The target is a holin from Gammaproteobacteria.

Target sequence: MYLILLRFWLRRFTFTFAAAVMMLGYWNYTHYGFTQNVIINTWAWSLVAAVITSSLTTYLAYLRARKATRKAQEKSSPK

Starting binder: GEEEIKKEEKEITIAVISVVIEQFLTLLILIYYYIKNGGDDGALEEMLKIAIYSLIHLFIKTYKILKKIDKLIEKIKQ

Computed backbone of the complex, before any changes:
């Protein structure tokens, strides 16, 4: 169970961080131009978004997996 | 046996944490270049190179860690 959660978290973190860099980078570039501050701002917010998003989605996946495990145990023979 | 599997699991956990730490260190390096060069155009190019390199490194490291996780899961199934 633990390894599956780690795998899920890492995949979400990597994709979310990359997507956020691209989206926020584009947004900041079109509004403020290509500056050093834009690079730092984009990176900082992307890192925060990736950590929060991956952690939240992993927690939700854990709850869904826990519910599915309980349901499987209820359907299993008591023996 | 099981002690070896727990050791490998711990090593993978440390590797995953290091991914976050590396990205935070990259942010610190970007801030350092910003302060050191005071907005010089040359610093902008170097900061962009560092950012791109860090992103490429993230994908490569993530792939390696995911591969290690898959191998350990297969080992547990046996």
């Amino acid at each position: 169970m633990y390894l599956i959660l780690l795998r899920f978290w890492l995949r979400r973190f990597t994709f979310t961080f990359a997507a956020a860099v691209m989206m926020l980078g584009y947004w900041n570039y079109t509004h403020y131009g290509f500056t050093q501050n834009v690079i730092i701002n984009t990176w900082a917010w992307s890192l925060v978004a990736a950590v929060i998003t991956s952690s939240l989605t992993t927690y939700l996946a854990y709850l869904r997996a826990r519910k599915a495990t309980r349901k499987a145990q209820e359907k299993s023979s008591p023996k | 046996g099981e002690e070896e599997i727990k050791k490998e699991e711990k090593e993978i956990t440390i590797a995953v944490i290091s991914v976050v730490i590396e990205q935070f260190l990259t942010l610190l390096i970007l801030i350092y270049y910003y302060i050191k060069n005071g907005g010089d155009d040359g610093a902008l190019e170097e900061m962009l190179k560092i950012a791109i390199y860090s992103l490429i490194h993230l994908f490569i490291k993530t792939y390696k860690i995911l591969k290690k996780i898959d191998k350990l899961i297969e080992k547990i199934k046996q």

Every structure and outcome here is a computational prediction, not a lab result.

## Round 1: Met47Tyr/Thr62Gln

With Met47Tyr/Thr62Gln, the binder is predicted to hold the target about as firmly as the starting design, our first baseline. Both positions lie in the binder's second helix. Tyr47 meets target Gln36 and Ile40 as methionine does, while Gln62 stays against target Leu10 and Thr14 but loses threonine's hydrogen bond to Thr14. Gains elsewhere, including a hydrogen bond from binder Gln23 to target Trp43, may offset the loss. Neither mutation is kept.

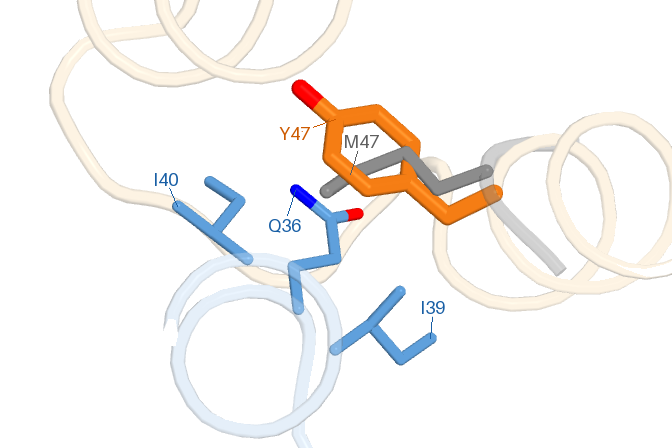
Met47Tyr, with the old side chain gray, the new one orange, and target Gln36, Ile39 and Ile40 blue. Here and below, any dashes link polar atoms that lie close in one sampled model; the text follows the consensus of the predictions, so the two can differ.

## Round 2: Leu55Phe

For this binder, Leu55Phe is predicted to be roughly binding-neutral. The leucine, in the second helix, rests against target Phe17 and Ala18, and the larger ring also reaches Val21 and Trp43. There appears to be room for a bigger hydrophobic group, but touching more residues need not improve an interface. Leucine stays.

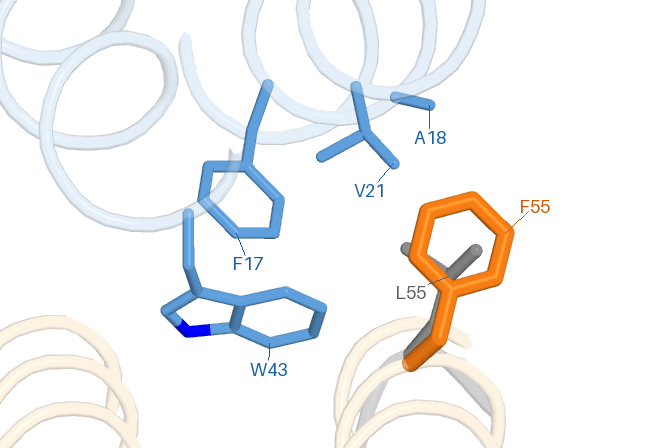
Leu55Phe beside target Phe17, Ala18, Val21 and Trp43.

## Round 3: Tyr34Thr/Ala51Val

If the binder takes Tyr34Thr/Ala51Val, it is expected to bind more strongly. Late in the first helix, Thr34 keeps tyrosine's contact with target Ile40 but no longer lies against Gln36. In the second helix, Val51 offers target Trp43 more nonpolar surface than alanine does. Binder Met47 and Leu48 also gain contact with target Ile39, and binder Gln23 with target Leu47. The helices may be seating more snugly, though neither mutation can be credited alone. Both enter the baseline.

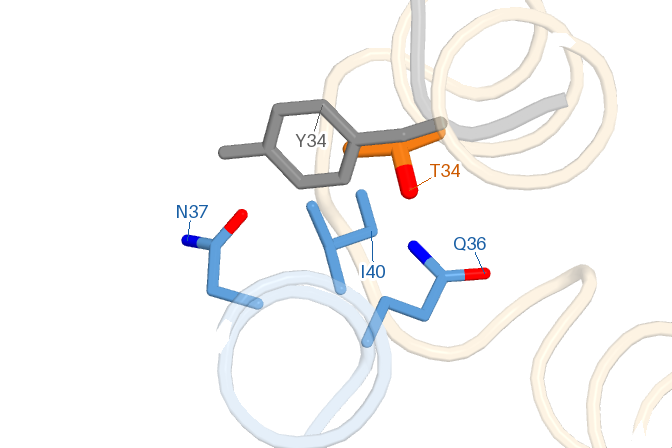
Tyr34Thr beside target Gln36, Asn37 and Ile40.

## Round 4: Leu44Lys/Asp70Glu

With Leu44Lys/Asp70Glu, the modelled binder holds the target more firmly. At the start of the second helix, Leu44 lies against target Phe34, Thr35, Gln36 and Ile39. Lysine keeps the Phe34 contact and a backbone hydrogen bond to Gln36, and adds a hydrogen bond to the backbone of Phe34. Far along the helix, Glu70 preserves aspartate's salt bridge to target Arg7 and also leans against that residue. Either change could account for the gain, and both are carried forward.

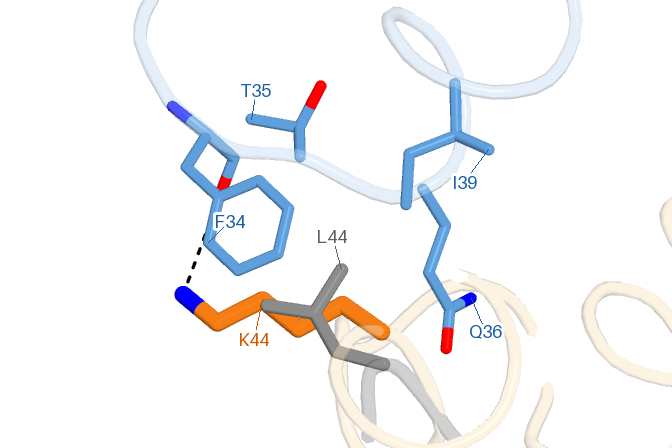
Leu44Lys with target Phe34, Thr35, Gln36 and Ile39.

## Round 5: Val16Thr

Val16Thr makes little difference to predicted binding. In the first helix, both side chains nestle among target Leu6, Trp9 and Leu10. Threonine has nearly valine's branched shape, with a hydroxyl replacing a methyl, which probably lets it fill the same space. The baseline keeps valine.

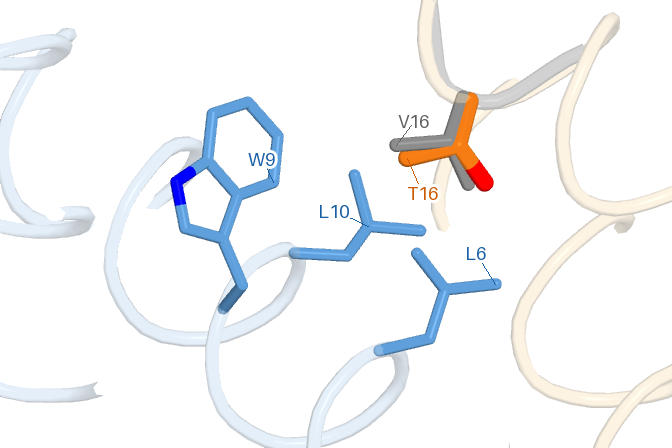
Val16Thr among target Leu6, Trp9 and Leu10.

## Round 6: Val51Glu/Ile76Thr

Given Val51Glu/Ile76Thr, the binder is expected to bind less strongly. Glu51 retains valine's contact with target Trp43 and reaches Ile39, but this puts a charge among nonpolar groups, where shedding water is costly. Near the binder's C-terminus, Ile76 only grazes target Leu3, and Thr76 makes no lasting contact. The misplaced charge is the likelier cause, although the pair leaves that unproven. Both are dropped.

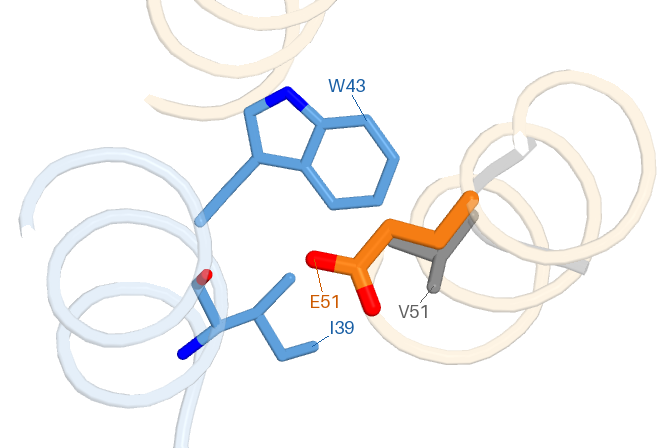
Val51Glu next to target Ile39 and Trp43.

## Round 7: Leu30Phe

With Leu30Phe, the binder is predicted to grip the target more firmly. This first-helix position touches target Ile39 and Trp43 before and after, so the broad aromatic ring probably fits the same patch better. Binder Leu27 gains contact with target Ile40 as binder Met47 loses it, and binder Leu55 trades target Trp43 for Ala18. Phe30 joins the baseline.

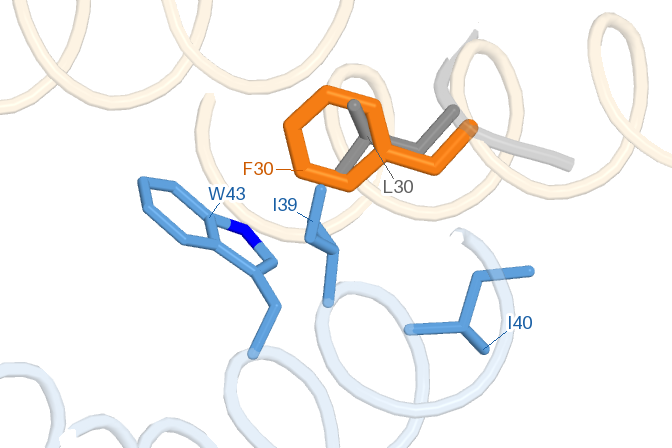
Leu30Phe with target Ile39, Ile40 and Trp43.

## Round 8: Asp40Glu/Leu48Glu

For this binder, Asp40Glu/Leu48Glu severely hinders predicted binding. In the baseline, Asp40 in the loop between the helices only brushes target Gln36, while Leu48 in the second helix rests on target Phe34. The variant cannot be placed reliably on the target, so its contacts are unknown. Replacing an aromatic ring's hydrophobic partner with a carboxylate is a plausible cause, but the loop change may contribute. Neither is kept.

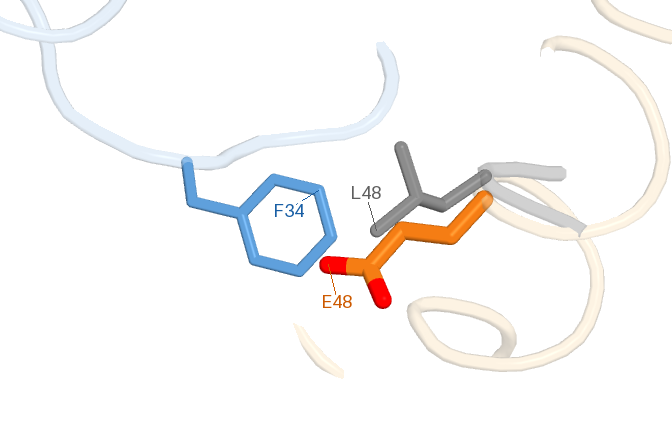
Leu48Glu near target Phe34, with the variant laid onto the earlier design's pose.

## Round 9: Glu45Met/Leu55Ala

If the binder takes Glu45Met/Leu55Ala, it is expected to bind far less strongly. Early in the second helix, Met45 settles against target Phe34, which glutamate hardly reaches. Ala55, however, is too short to maintain leucine's contacts with target Phe17 and Ala18. A gap in the middle of the hydrophobic interface may outweigh added contact at its edge, though the effects are not separated here. The baseline stands.

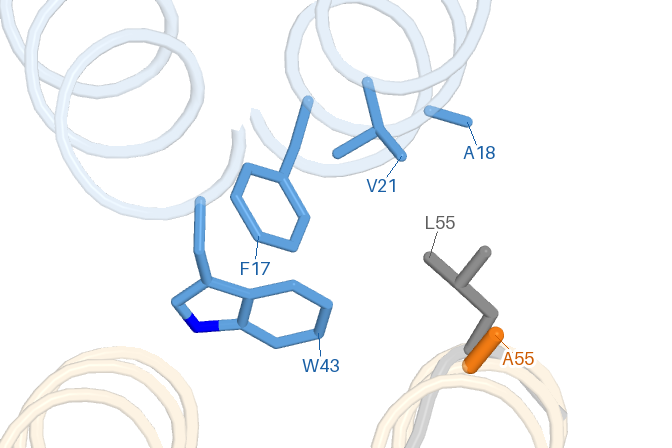
Leu55Ala with target Phe17, Ala18, Val21 and Trp43.

## Round 10: Phe59Asn

With Phe59Asn, the modelled binder holds on about as firmly. Phe59, in the second helix, covers target Thr14 and Ala18, whereas the small, polar asparagine only skims Thr14. Binder Leu55 meanwhile reaches target Val21. Either that compensates or the ring contributes little to begin with. The mutation is not adopted.

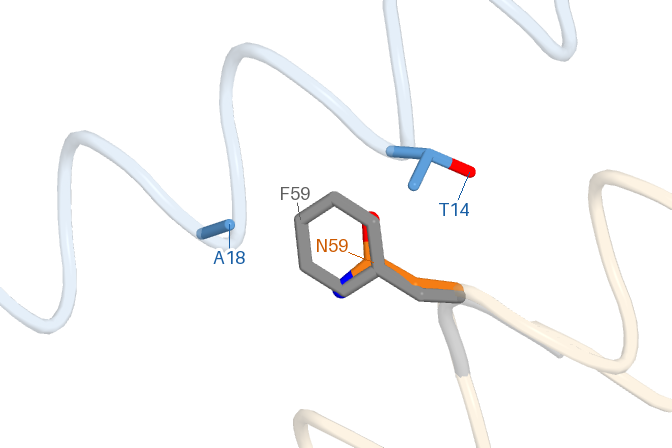
Phe59Asn beside target Thr14 and Ala18.

## Round 11: Lys44Phe

Lys44Phe is predicted to hinder binding. Like the original leucine, phenylalanine spreads over target Phe34, Thr35, Gln36 and Ile39, and it cannot make lysine's hydrogen bond to the Phe34 backbone. Binder Leu48 also loses target Phe34, and binder Leu55 loses target Ala18. Together with round 4, this suggests that a flexible hydrogen-bond donor suits this target loop better than hydrophobic bulk. Lysine stays.

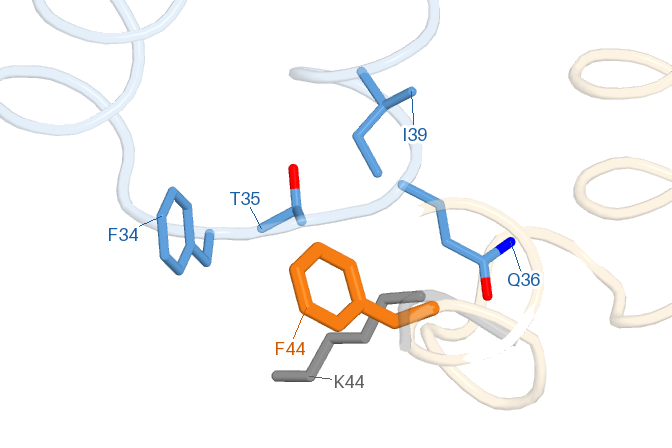
Lys44Phe with target Phe34, Thr35, Gln36 and Ile39.

## Round 12: Phe30Leu/Ser54Pro

Carrying Phe30Leu/Ser54Pro, the binder is expected to bind much more weakly. Leu30 still meets target Ile39 and Trp43, and Pro54 meets Trp43 as serine does. Elsewhere, binder Val19 loses target Phe13, and binder Thr34 loses a hydrogen bond to target Gln36. Undoing round 7 probably explains some of the drop. Proline, which lacks the backbone hydrogen a helix relies on, may add to it by distorting the second helix. Both are discarded.

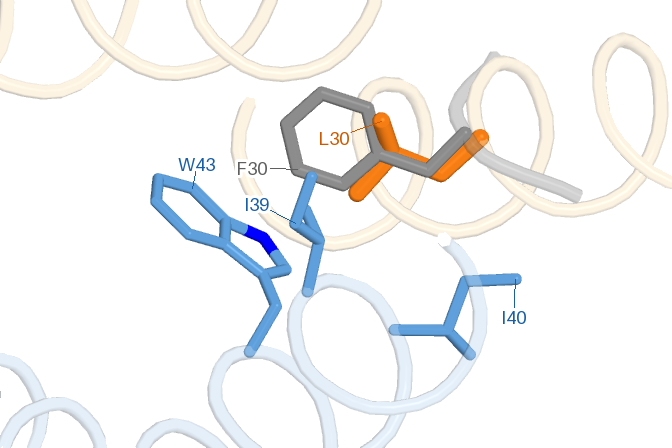
Phe30Leu beside target Ile39, Ile40 and Trp43.

## Round 13: Phe59Gln

With Phe59Gln, the predicted hold is about as firm as the baseline's. Glutamine only grazes target Thr14 and Ala18, where the ring makes full contact. Binder Leu55 again reaches target Val21, while binder Glu70 loses its salt bridge to target Arg7. With both asparagine and glutamine tolerated, position 59 seems not to need an aromatic group. The baseline is unchanged.

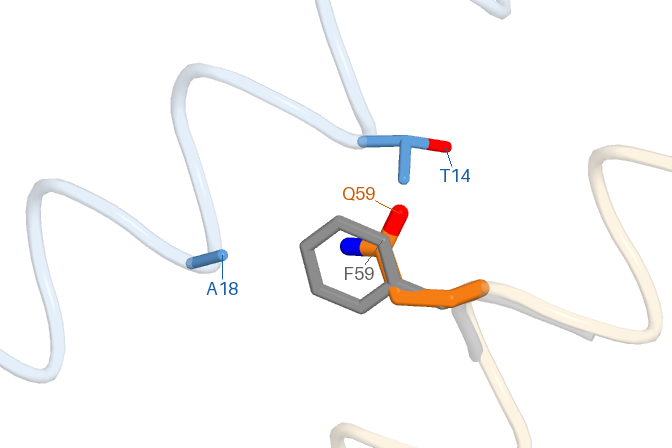
Phe59Gln beside target Thr14 and Ala18.

## Round 14: Glu70Asp

For this binder, Glu70Asp is computed to be essentially binding-neutral. In the current baseline, Glu70 forms salt bridges with target Arg7 and Arg11, while the shorter aspartate pairs only with Arg7. Either acid seems to serve, which points to Leu44Lys as the likelier source of the gain in round 4. Glutamate remains.

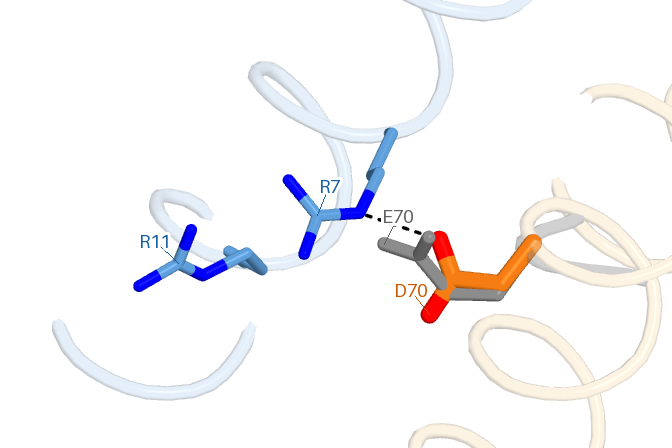
Glu70Asp with target Arg7 and Arg11.

## Round 15: Ile12Ser/Leu55Ala

If the binder takes Ile12Ser/Leu55Ala, it is expected to bind less strongly. Position 12, in the first helix, has only glancing contact with target Leu6 as either residue, while Ala55 again lets go of target Phe17 and Ala18. Leu55Ala is not tested alone, but setbacks with different partners suggest that position 55 needs a sizeable hydrophobic side chain. The contacts do not explain why round 9 fares worse. Neither mutation is kept.

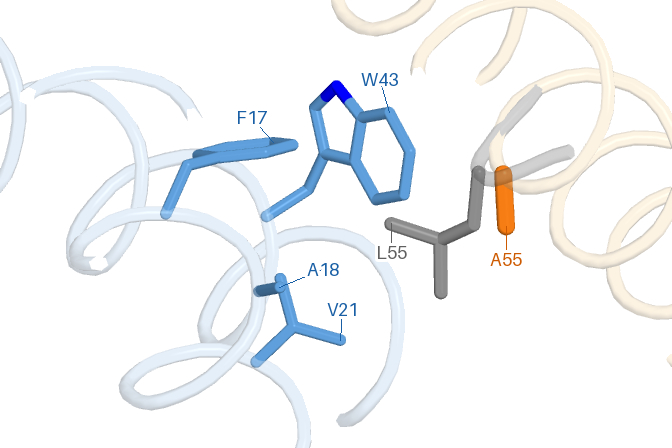
Leu55Ala near target Phe17, Ala18, Val21 and Trp43.

## Round 16: Asp41Gln/Ala43Ile

With Asp41Gln/Ala43Ile, the binder is predicted to hold the target far less firmly. In the binder's loop, Asp41 lies against target Thr35 and hydrogen-bonds to the backbone of Gln36, whereas Gln41 scarcely reaches Gln36. Ile43 exchanges alanine's backbone hydrogen bond to target Gln36 for one to the Phe34 backbone, and presses against Phe34 and Ile39. Binder Asp40 gains hydrogen bonds to the target backbone, but binder Lys44 loses its links to target Phe34 and Gln36. The rearranged network appears to be a poor substitute, and the baseline stands.

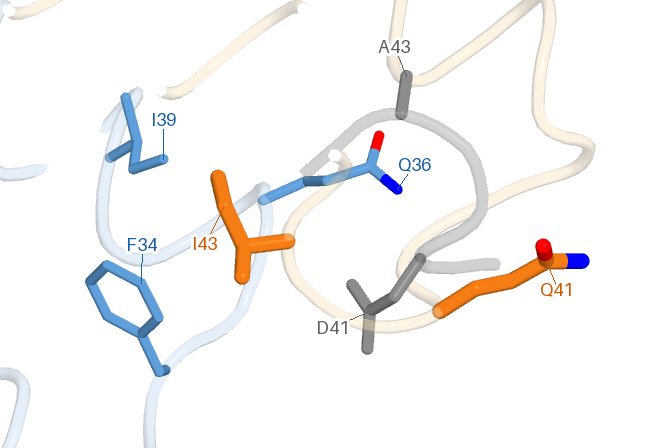
Asp41Gln/Ala43Ile with target Phe34, Gln36 and Ile39, the old binder laid onto the new pose.

## The final design

The best design carries Leu30Phe/Tyr34Thr/Leu44Lys/Ala51Val/Asp70Glu. Its interface is modelled with confidence, and it is predicted to bind far better than the starting design.

Final binder: GEEEIKKEEKEITIAVISVVIEQFLTLLIFIYYTIKNGGDDGAKEEMLKIVIYSLIHLFIKTYKILKKIEKLIEKIKQ

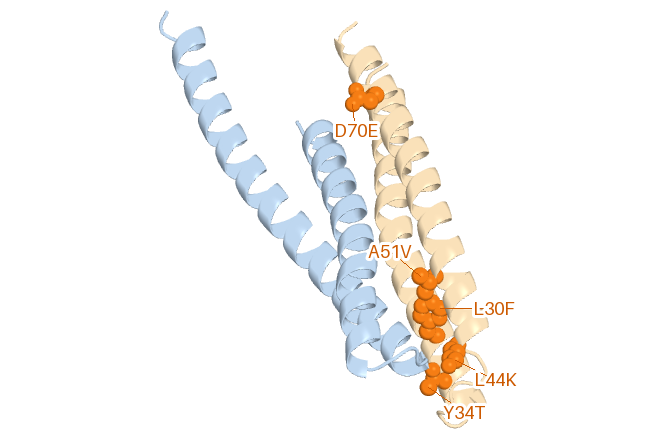
The whole final complex, with the target pale blue, the binder pale orange, and side chains that differ from the start as orange spheres.

The predictions favor a long hydrophobic face spanning both binder helices. Binder Leu27, Phe30 and Val51 gather around target Trp43, with phenylalanine preferred to leucine at 30. Position 55 appears to need leucine or similar bulk against target Phe17 and Ala18, and position 48 probably needs a nonpolar partner for target Phe34. Binder Val16, Val20 and Leu66 extend this face toward target Trp9 and Leu10.

At the ends, the predictions favor polar contacts. Binder Lys44 and the loop containing Asp41 and Ala43 form hydrogen bonds with target Phe34 and Gln36, and either acid at binder position 70 pairs with target Arg7. Binder position 59 tolerates polar amides, and 16 tolerates threonine.

The predictions argue against hydrophobic bulk at binder position 44. On the less certain evidence of paired mutations, they also disfavor acids at 48 and 51, alanine at 55, proline within the second helix, and larger side chains at loop positions 41 and 43.